# Side-chain changes at the interface of a nanobody designed against FtsK

The starting design is a 121-residue nanobody (VHH) modelled against a largely helical portion of the cell division protein FtsK from Bacillaceae.

Target sequence: MLSWIELSEKETEKYYEEAKQCVIAMQAASVTMIQRRFRIGYRSAKMIIDRLEKNGVISPYNGKDPRKVLIKE

Starting design: QVQLQESGGGLVQPGGSLRLSCAASGGTSSDYYMSWVRQAPGEGREWVSSISDDGGDIFYADSVKGRFTIARDNVKNTLYLLMDSLKSDDTAVYYCAKFDFSPYSPFKKHWGQGTQVTVSS

Co-folded model of the target and the binder:
């Protein structure tokens, strides 16, 4: 049985590049978006979002405003 | 086949307002976001705004924030852009975009034909 961390890492590795393409094309990013696109849980989707932020694809979340997408099509 | 038809463009004075509409037909109801994108003469396409299917997520480009309002009516399958306080820099062809976002099909983007907005003194 995979731990929730191991599952999240596996799903992030599997879906990250497609998630990045979707986020850039739509100029929109949220955890819910990632959950719906890939039918994955919150923790996996959050890890993908956090990696997008770390890699400079989206802005940090400030608690109020939607995240900006920092890479243009 | 997804078809997108924009309307509501026209000639308007600086400070004026317009409401754009985009009627969507065909395709699937599997989109998550719809978007407005504009293209000024001699420029590349510039993203303007996006809205999620339930209206819970709304995004604006910094250049239009506070002046433009995006909305969608899922009963009429229509996307709107209310543009207030228009400036000459807003002159462009405005396109709506729809994304095939279903987890069971490839991600795909569909464009409308565009509607011209001209802001001139």
């Amino acid at each position: 049985m995979l731990s929730w961390i191991e599952l999240s890492e596996k799903e992030t590795e599997k879906y990250y590049e497609e998630a990045k393409q979707c986020v850039i094309a739509m100029q929109a990013a949220s955890v819910t978006m990632i959950q719906r696109r890939f039918r994955i849980g919150y923790r996996s989707a959050k890890m993908i979002i956090d990696r997008l932020e770390k890699n400079g694809v989206i802005s940090p979340y400030n608690g109020k405003d939607p995240r900006k997408v920092l890479i243009k099509e | 086949q997804v078809q997108l038809q924009e309307s509501g463009g026209g000639l308007v004075q600086p400070g004026g307002s317009l409401r754009l509409s985009c009627a969507a037909s065909g395709g699937t109801s599997s989109d998550y976001y719809m978007s407005w994108v504009r293209q000024a003469p001699g420029e590349g396409r510039e993203w303007v705004s996006s809205i999620s299917d339930d209206g819970g997520d709304i995004f604006y480009a910094d250049s239009v924030k506070g002046r433009f309002t995006i909305a969608r009516d899922n009963v009429k399958n229509t996307l709107y852009l209310l543009m207030d306080s228009l400036k000459s820099d807003d002159t462009a062809v405005y396109y709506c975009a729809k994304f095939d976002f279903s987890p069971y099909s490839p991600f795909k983007k569909h464009w409308g034909q565009g509607t011209q907005v001209t802001v001139s003194s």

Residues are numbered sequentially along each chain, not by an antibody scheme. All structures and binding outcomes are computed from predicted interfaces, and none is measured.

The binder's CDR3 lays F99, F101 and F107 over a nonpolar patch formed by target C22, A25, M26 and M33, while binder residues 102 to 105 run past target R37 and R39. In CDR1, Y32 and Y33 both touch target M33, and in CDR2, F59 rests on target A28 and P66. Binder D53, D62 and K109 form salt bridges with target R36, K68 and E73, respectively. Each mutant is made from, and compared with, the best design so far, called the parent.

## Y32W, F101D and P103Q

The verdict on Y32W, F101D and P103Q is reduced predicted binding. In the parent, Y32 lies against target M33 and R36, F101 covers target C22, M26, M33 and R37, and P103 meets target R39. The mutant cannot be placed reliably. Burying aspartate in a nonpolar patch is a plausible cause, though its effect is not isolated.

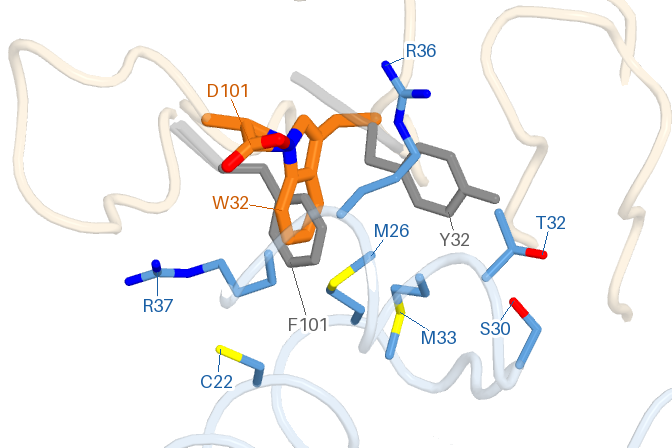
Y32W and F101D near target M26, M33 and R36, with old side chains gray, new ones orange and target residues blue. In every panel, a dashed line is a polar contact in that particular model; the text counts only contacts that most of the models share.

## D53Y and Y104E

The model says D53Y with Y104E weakens the interface. The changes remove the CDR2 carboxylate paired with target R36 and the CDR3 tyrosine that packs against and hydrogen-bonds to target R39. Glutamate could in principle pair with arginine, but no dependable pose emerges to support this.

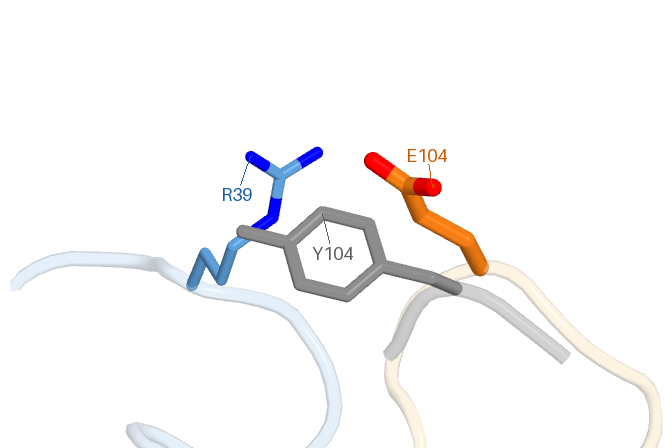
Y104E beside target R39, with the mutant laid onto the parent's pose.

## Y33H and S105T

The computed binding verdict for Y33H with S105T is an improvement, and this mutant becomes the parent. The smaller H33 in CDR1 keeps target M26 but leaves A28 and M33, while T105 preserves a backbone hydrogen bond to target R37.

The gain may be indirect: binder D31 acquires a salt bridge to target R36, F59 reaches target A29, and F101 adds a backbone hydrogen bond to target R37. In exchange, binder Y32 loses its packing and Y104 its hydrogen bond.

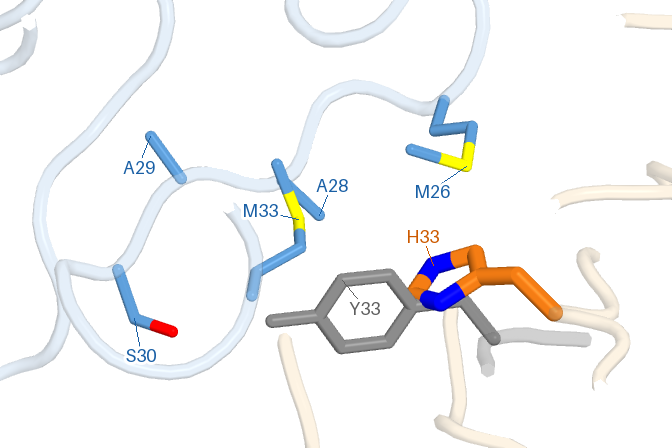
Y33H among target M26, A28 and M33.

## F101L, S102D and F107L

For F101L, S102D and F107L, all in CDR3, the verdict is greatly reduced predicted binding. L101 retains only target M26, and L107 keeps target C22 but loses A25 and M26. D102 maintains the backbone hydrogen bond to target R37. Two leucines probably cover the nonpolar patch less fully than two broad rings.

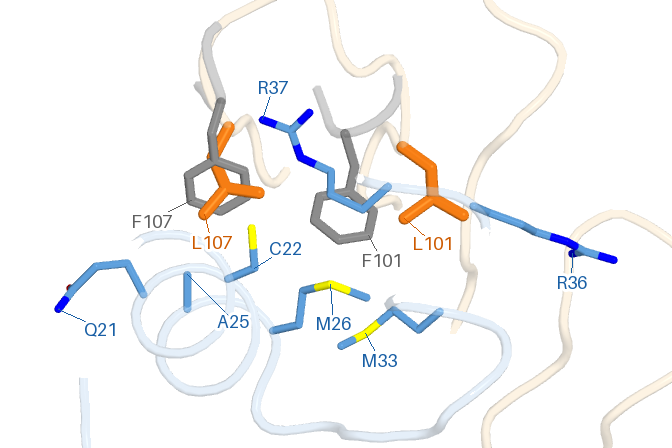
F101L and F107L facing target C22, A25, M26 and R37.

## H33F and F101L

According to the model, H33F with F101L weakens the interface severely. F33 adds target A28 to its contact with M26, but L101 gives up target C22, M33 and R37, including the backbone hydrogen bond. The extra CDR1 packing appears too little to offset the CDR3 loss.

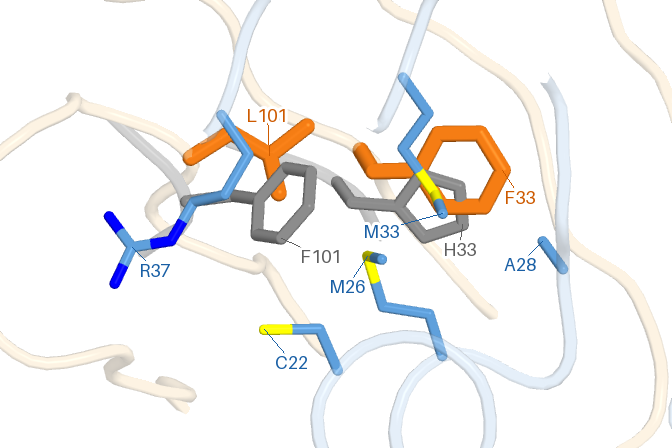
F101L and H33F around target M26, A28 and M33.

## F99M and F101E

Predicted binding with F99M and F101E is much worse, and the model finds no trustworthy pose. The parent's rings both touch target M26, with F99 also covering target A25. A flexible methionine and a charged glutamate are likely poor substitutes on this hydrophobic surface.

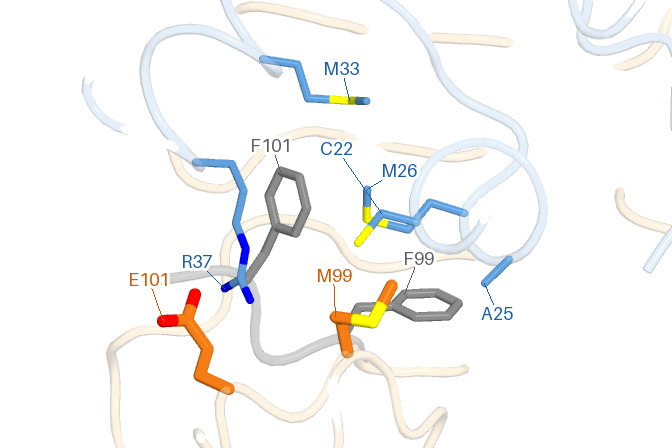
F101E and F99M near target C22, A25 and M26, with the mutant laid onto the parent's pose.

## D53A, F59S and F107I

The verdict on D53A, F59S and F107I is sharply reduced predicted binding. Alanine cannot keep the salt bridge to target R36, serine offers little surface to target A28, A29 and P66, and isoleucine replaces the ring over target C22, A25 and M26. With separate regions altered and the pose uncertain, the loss cannot be apportioned.

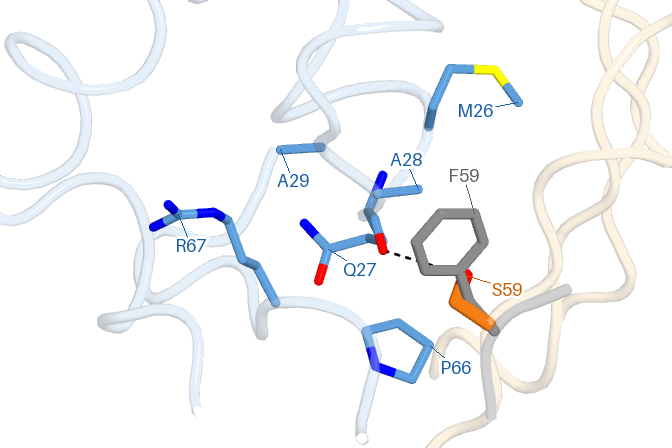
F59S beside target A28, A29 and P66.

## D31T, F101L and T105Q

The model says D31T, F101L and T105Q weaken the interface. In CDR1, T31 only grazes target R36, where aspartate forms a salt bridge. L101 touches target M26 and R37 but loses C22, M33 and its backbone hydrogen bond, which may explain the decline. Q105 retains its own backbone bond to target R37.

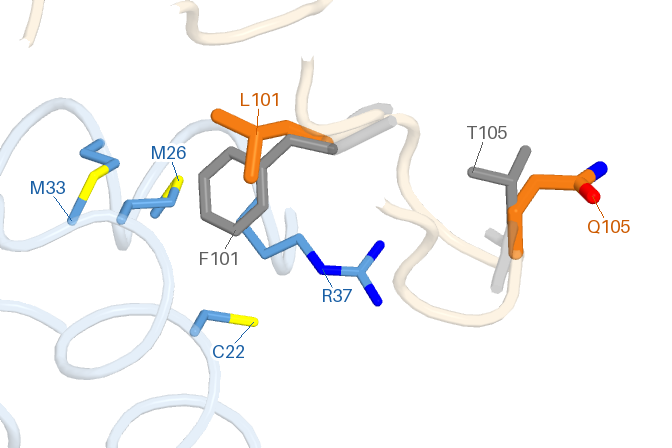
F101L and T105Q near target M26, M33 and R37.

## F101L, F107L and K109R

Computed binding worsens with F101L, F107L and K109R in the binder. R109 conserves the positive charge and the salt bridge to target E73. The leucines are the likelier cause, since L101 reaches only target M26 and L107 only target C22.

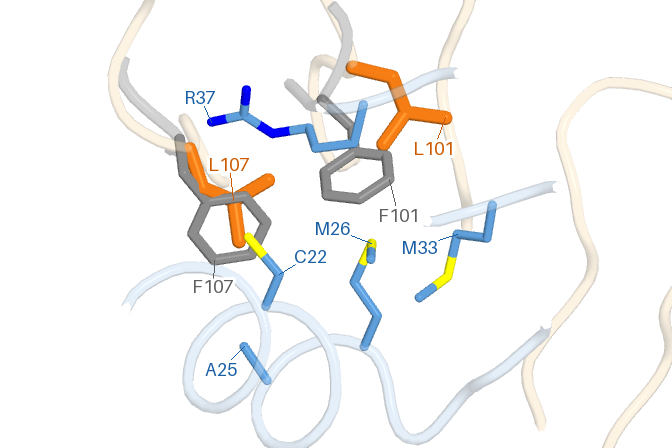
F107L and F101L over target C22, A25 and M26.

## H33F and F107L

For H33F with F107L, the verdict is a large drop in predicted binding. F33 extends from target M26 to A28 and M33, but L107 withdraws from target A25 and M26. The disturbance seems to spread along CDR3: F101 loses target C22 and its backbone bond to target R37, and Y104 leaves target R39.

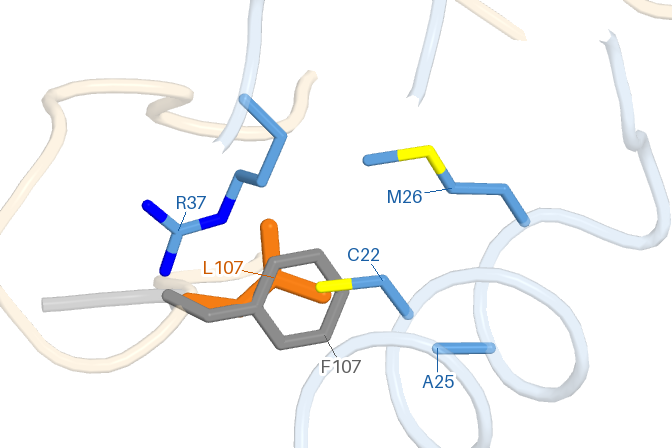
F107L with target C22, A25, M26 and R37.

## I58L, F59L and T105D

In the model, I58L, F59L and T105D weaken the interface greatly. In the parent, I58 skims target P66, F59 covers target A28, A29 and P66, and T105 makes a backbone hydrogen bond to target R37. The mutant has no reliable placement, so its contacts cannot explain the result.

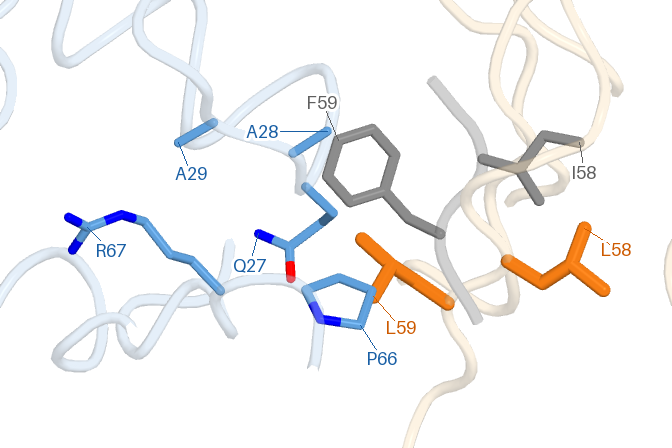
F59L and I58L near target A28, A29 and P66.

## D31T, H33F and F101L

Predicted binding with D31T, H33F and F101L is improved, and all three changes carry forward. T31 trades the salt bridge for packing against target R36, and F33 spans target M26, A28 and M33. L101 loses target C22 but here holds M26, M33 and R37, along with the backbone hydrogen bond.

H33F and F101L alone fare far worse on the same parent, so D31T makes the difference in this combination. A neutral residue 31 may let the loops settle more favorably, although D31T does not suffice alongside F101L and T105Q.

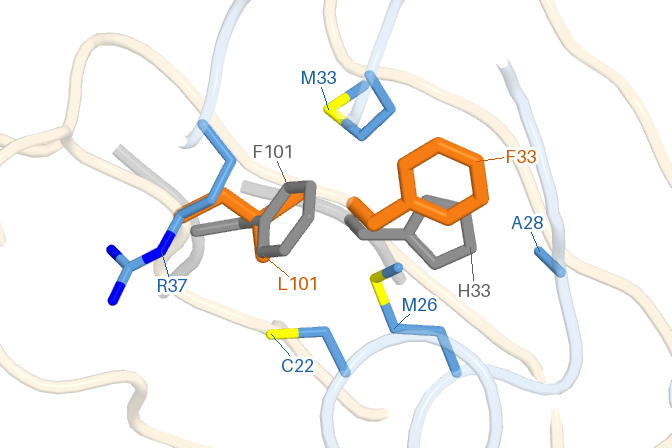
F101L and H33F among target M26, A28, M33 and R37.

## I58T, F107L and K108R

The verdict on I58T, F107L and K108R is much reduced predicted binding. Binder residue 58 still only brushes target P66, and residue 108 has no persistent contact in either form. Suspicion therefore falls on L107, which loses target A25 and M26. Binder T31 also leaves target R36, and binder K65 approaches the like-charged target K68.

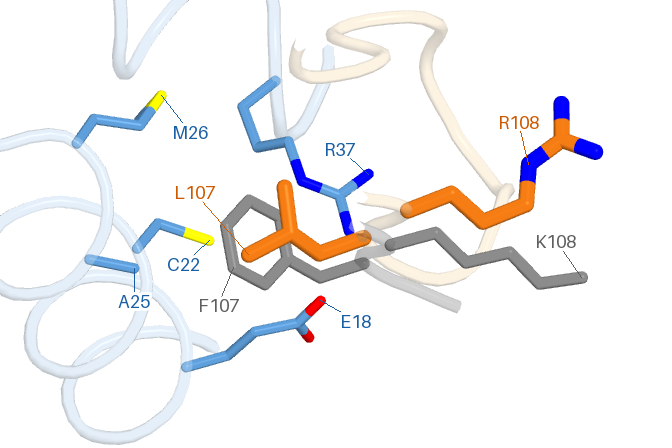
F107L and K108R near target E18, C22, A25 and M26.

## S102D and F107L

The model says S102D with F107L weakens the interface severely. D102 keeps its backbone hydrogen bond to target R37, but neighboring L101 loses its own. L107 holds target C22 and M26 without reaching A25, again suggesting that leucine underfills the space the ring occupies.

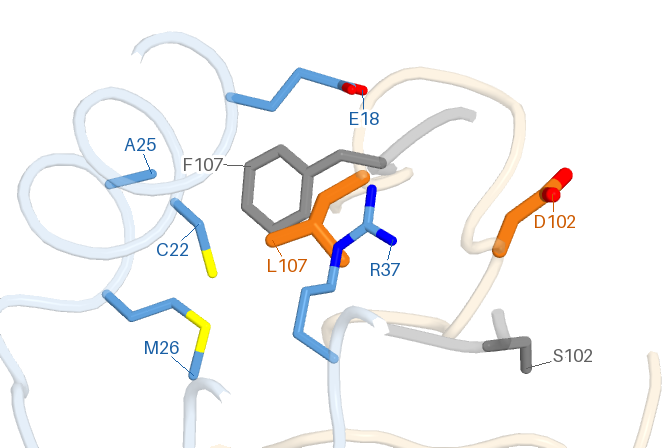
F107L and S102D with target C22, A25, M26 and R37.

## T31Y and F59V

The computed binding verdict for T31Y with F59V is an improvement, giving a new parent. Y31 extends beyond target R36 to M33 and R37, whose long side chains suit packing against an aromatic ring. The smaller V59 keeps target A28 and P66 but loses A29, and binder K65 nears target K68. The broader CDR1 contact is the likelier benefit, though neither change is tested alone.

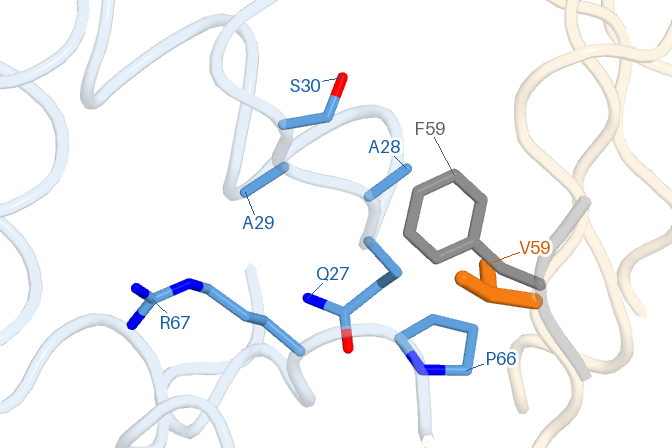
F59V beside target A28, A29 and P66.

## Y31D, S102Y and P103Y

For Y31D, S102Y and P103Y, the verdict is sharply reduced predicted binding. D31 makes no lasting contact, leaving binder Y32 to meet target M33 and R36. Y102 keeps the backbone bond to target R37, and Y103 touches target F38 as well as R39. However, binder L101 loses its backbone bond, Y104 leaves target R39 and V59 leaves target A28. These losses and the missing ring at 31 probably outweigh the new packing.

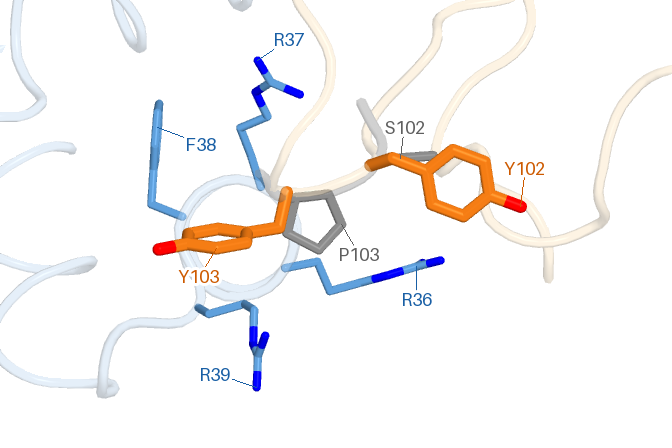
P103Y and S102Y along target R36, R37, F38 and R39.

## D57H, I58M and F99V

According to the model, D57H, I58M and F99V weaken the interface. H57 forfeits a CDR2 hydrogen bond to target S30, M58 remains marginal, and the short V99 keeps target M26 but not A25. Binder D54, F33 and V59 lose target R36, M33 and A28, respectively. New contacts from binder F107 to target Q21 and from K109 to the target A25 backbone apparently do not compensate.

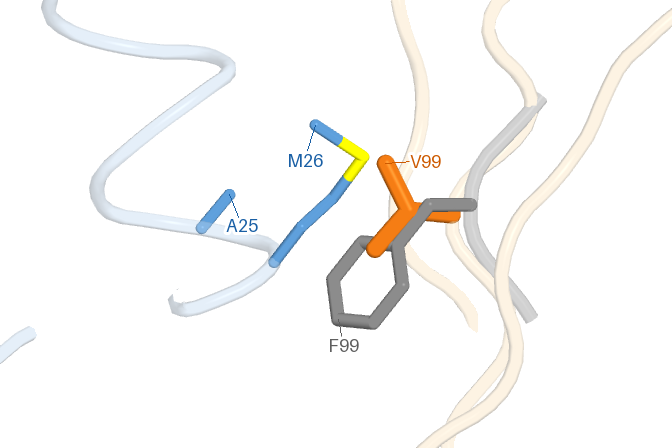
F99V against target A25 and M26.

## F33Y, V59F and S102P

Predicted binding with F33Y, V59F and S102P is far worse. Y33 loses target A28, F59 regains target A29, and P102 retains the backbone bond to target R37. Binder F107 shifts from target M26 toward Q21, and Y31 exchanges packing on target M33 for a hydrogen bond to its backbone. The added hydroxyl or the rigid proline may disturb the fit, but these modest shifts do not clearly explain so large a loss.

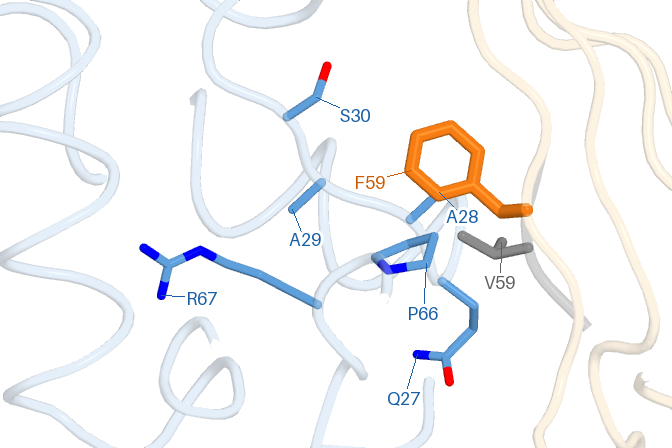
V59F beside target A28, A29 and P66.

## The final design

The best design is the T31Y and F59V mutant. It differs from the start by D31Y, Y33F, F59V, F101L and S105T, has a confidently modelled interface, and is predicted to bind far better.

Final sequence: QVQLQESGGGLVQPGGSLRLSCAASGGTSSYYFMSWVRQAPGEGREWVSSISDDGGDIVYADSVKGRFTIARDNVKNTLYLLMDSLKSDDTAVYYCAKFDLSPYTPFKKHWGQGTQVTVSS

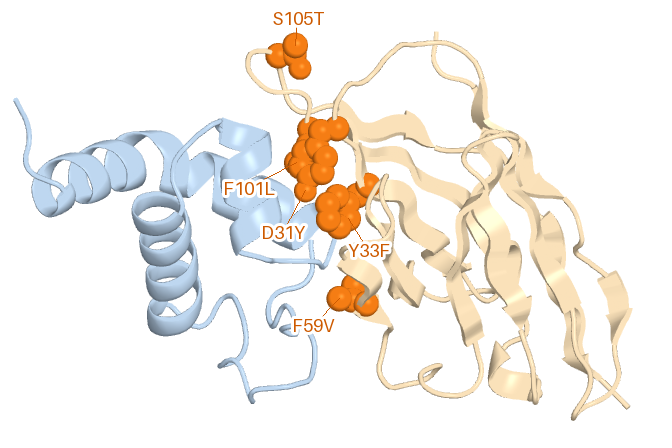
The final complex, with the target pale blue, the binder pale orange and side chains that differ from the start as orange spheres.

## What FtsK wants from a binder

The predictions favor hydrophobic cover around target M26, supplied by binder F33, F99, L101 and F107. Phenylalanine is the safest choice at 99 and 107: every mutant replacing either fares worse, although each carries other changes. Position 101 accepts phenylalanine, or leucine when accompanied by F33 and a neutral residue 31. Tyrosine at 31 appears to suit target M33, R36 and R37, and valine at 59 is enough to meet target A28 and P66.

Around this core, the favored design pairs binder D53 and D54 with target R36, D57 with target S30, D62 with target K68, and K109 with target E73. Binder residues 101, 102 and 105 make backbone hydrogen bonds with target R37, while P103 and Y104 lie against target R39.

The predictions disfavor shrinking both rings at 101 and 107. They also disfavor every mutant with an acidic residue at binder 101, 102, 104 or 105, despite the nearby target arginines. Changes are best judged in combination, since the same substitutions can lower or raise predicted binding depending on a single additional change.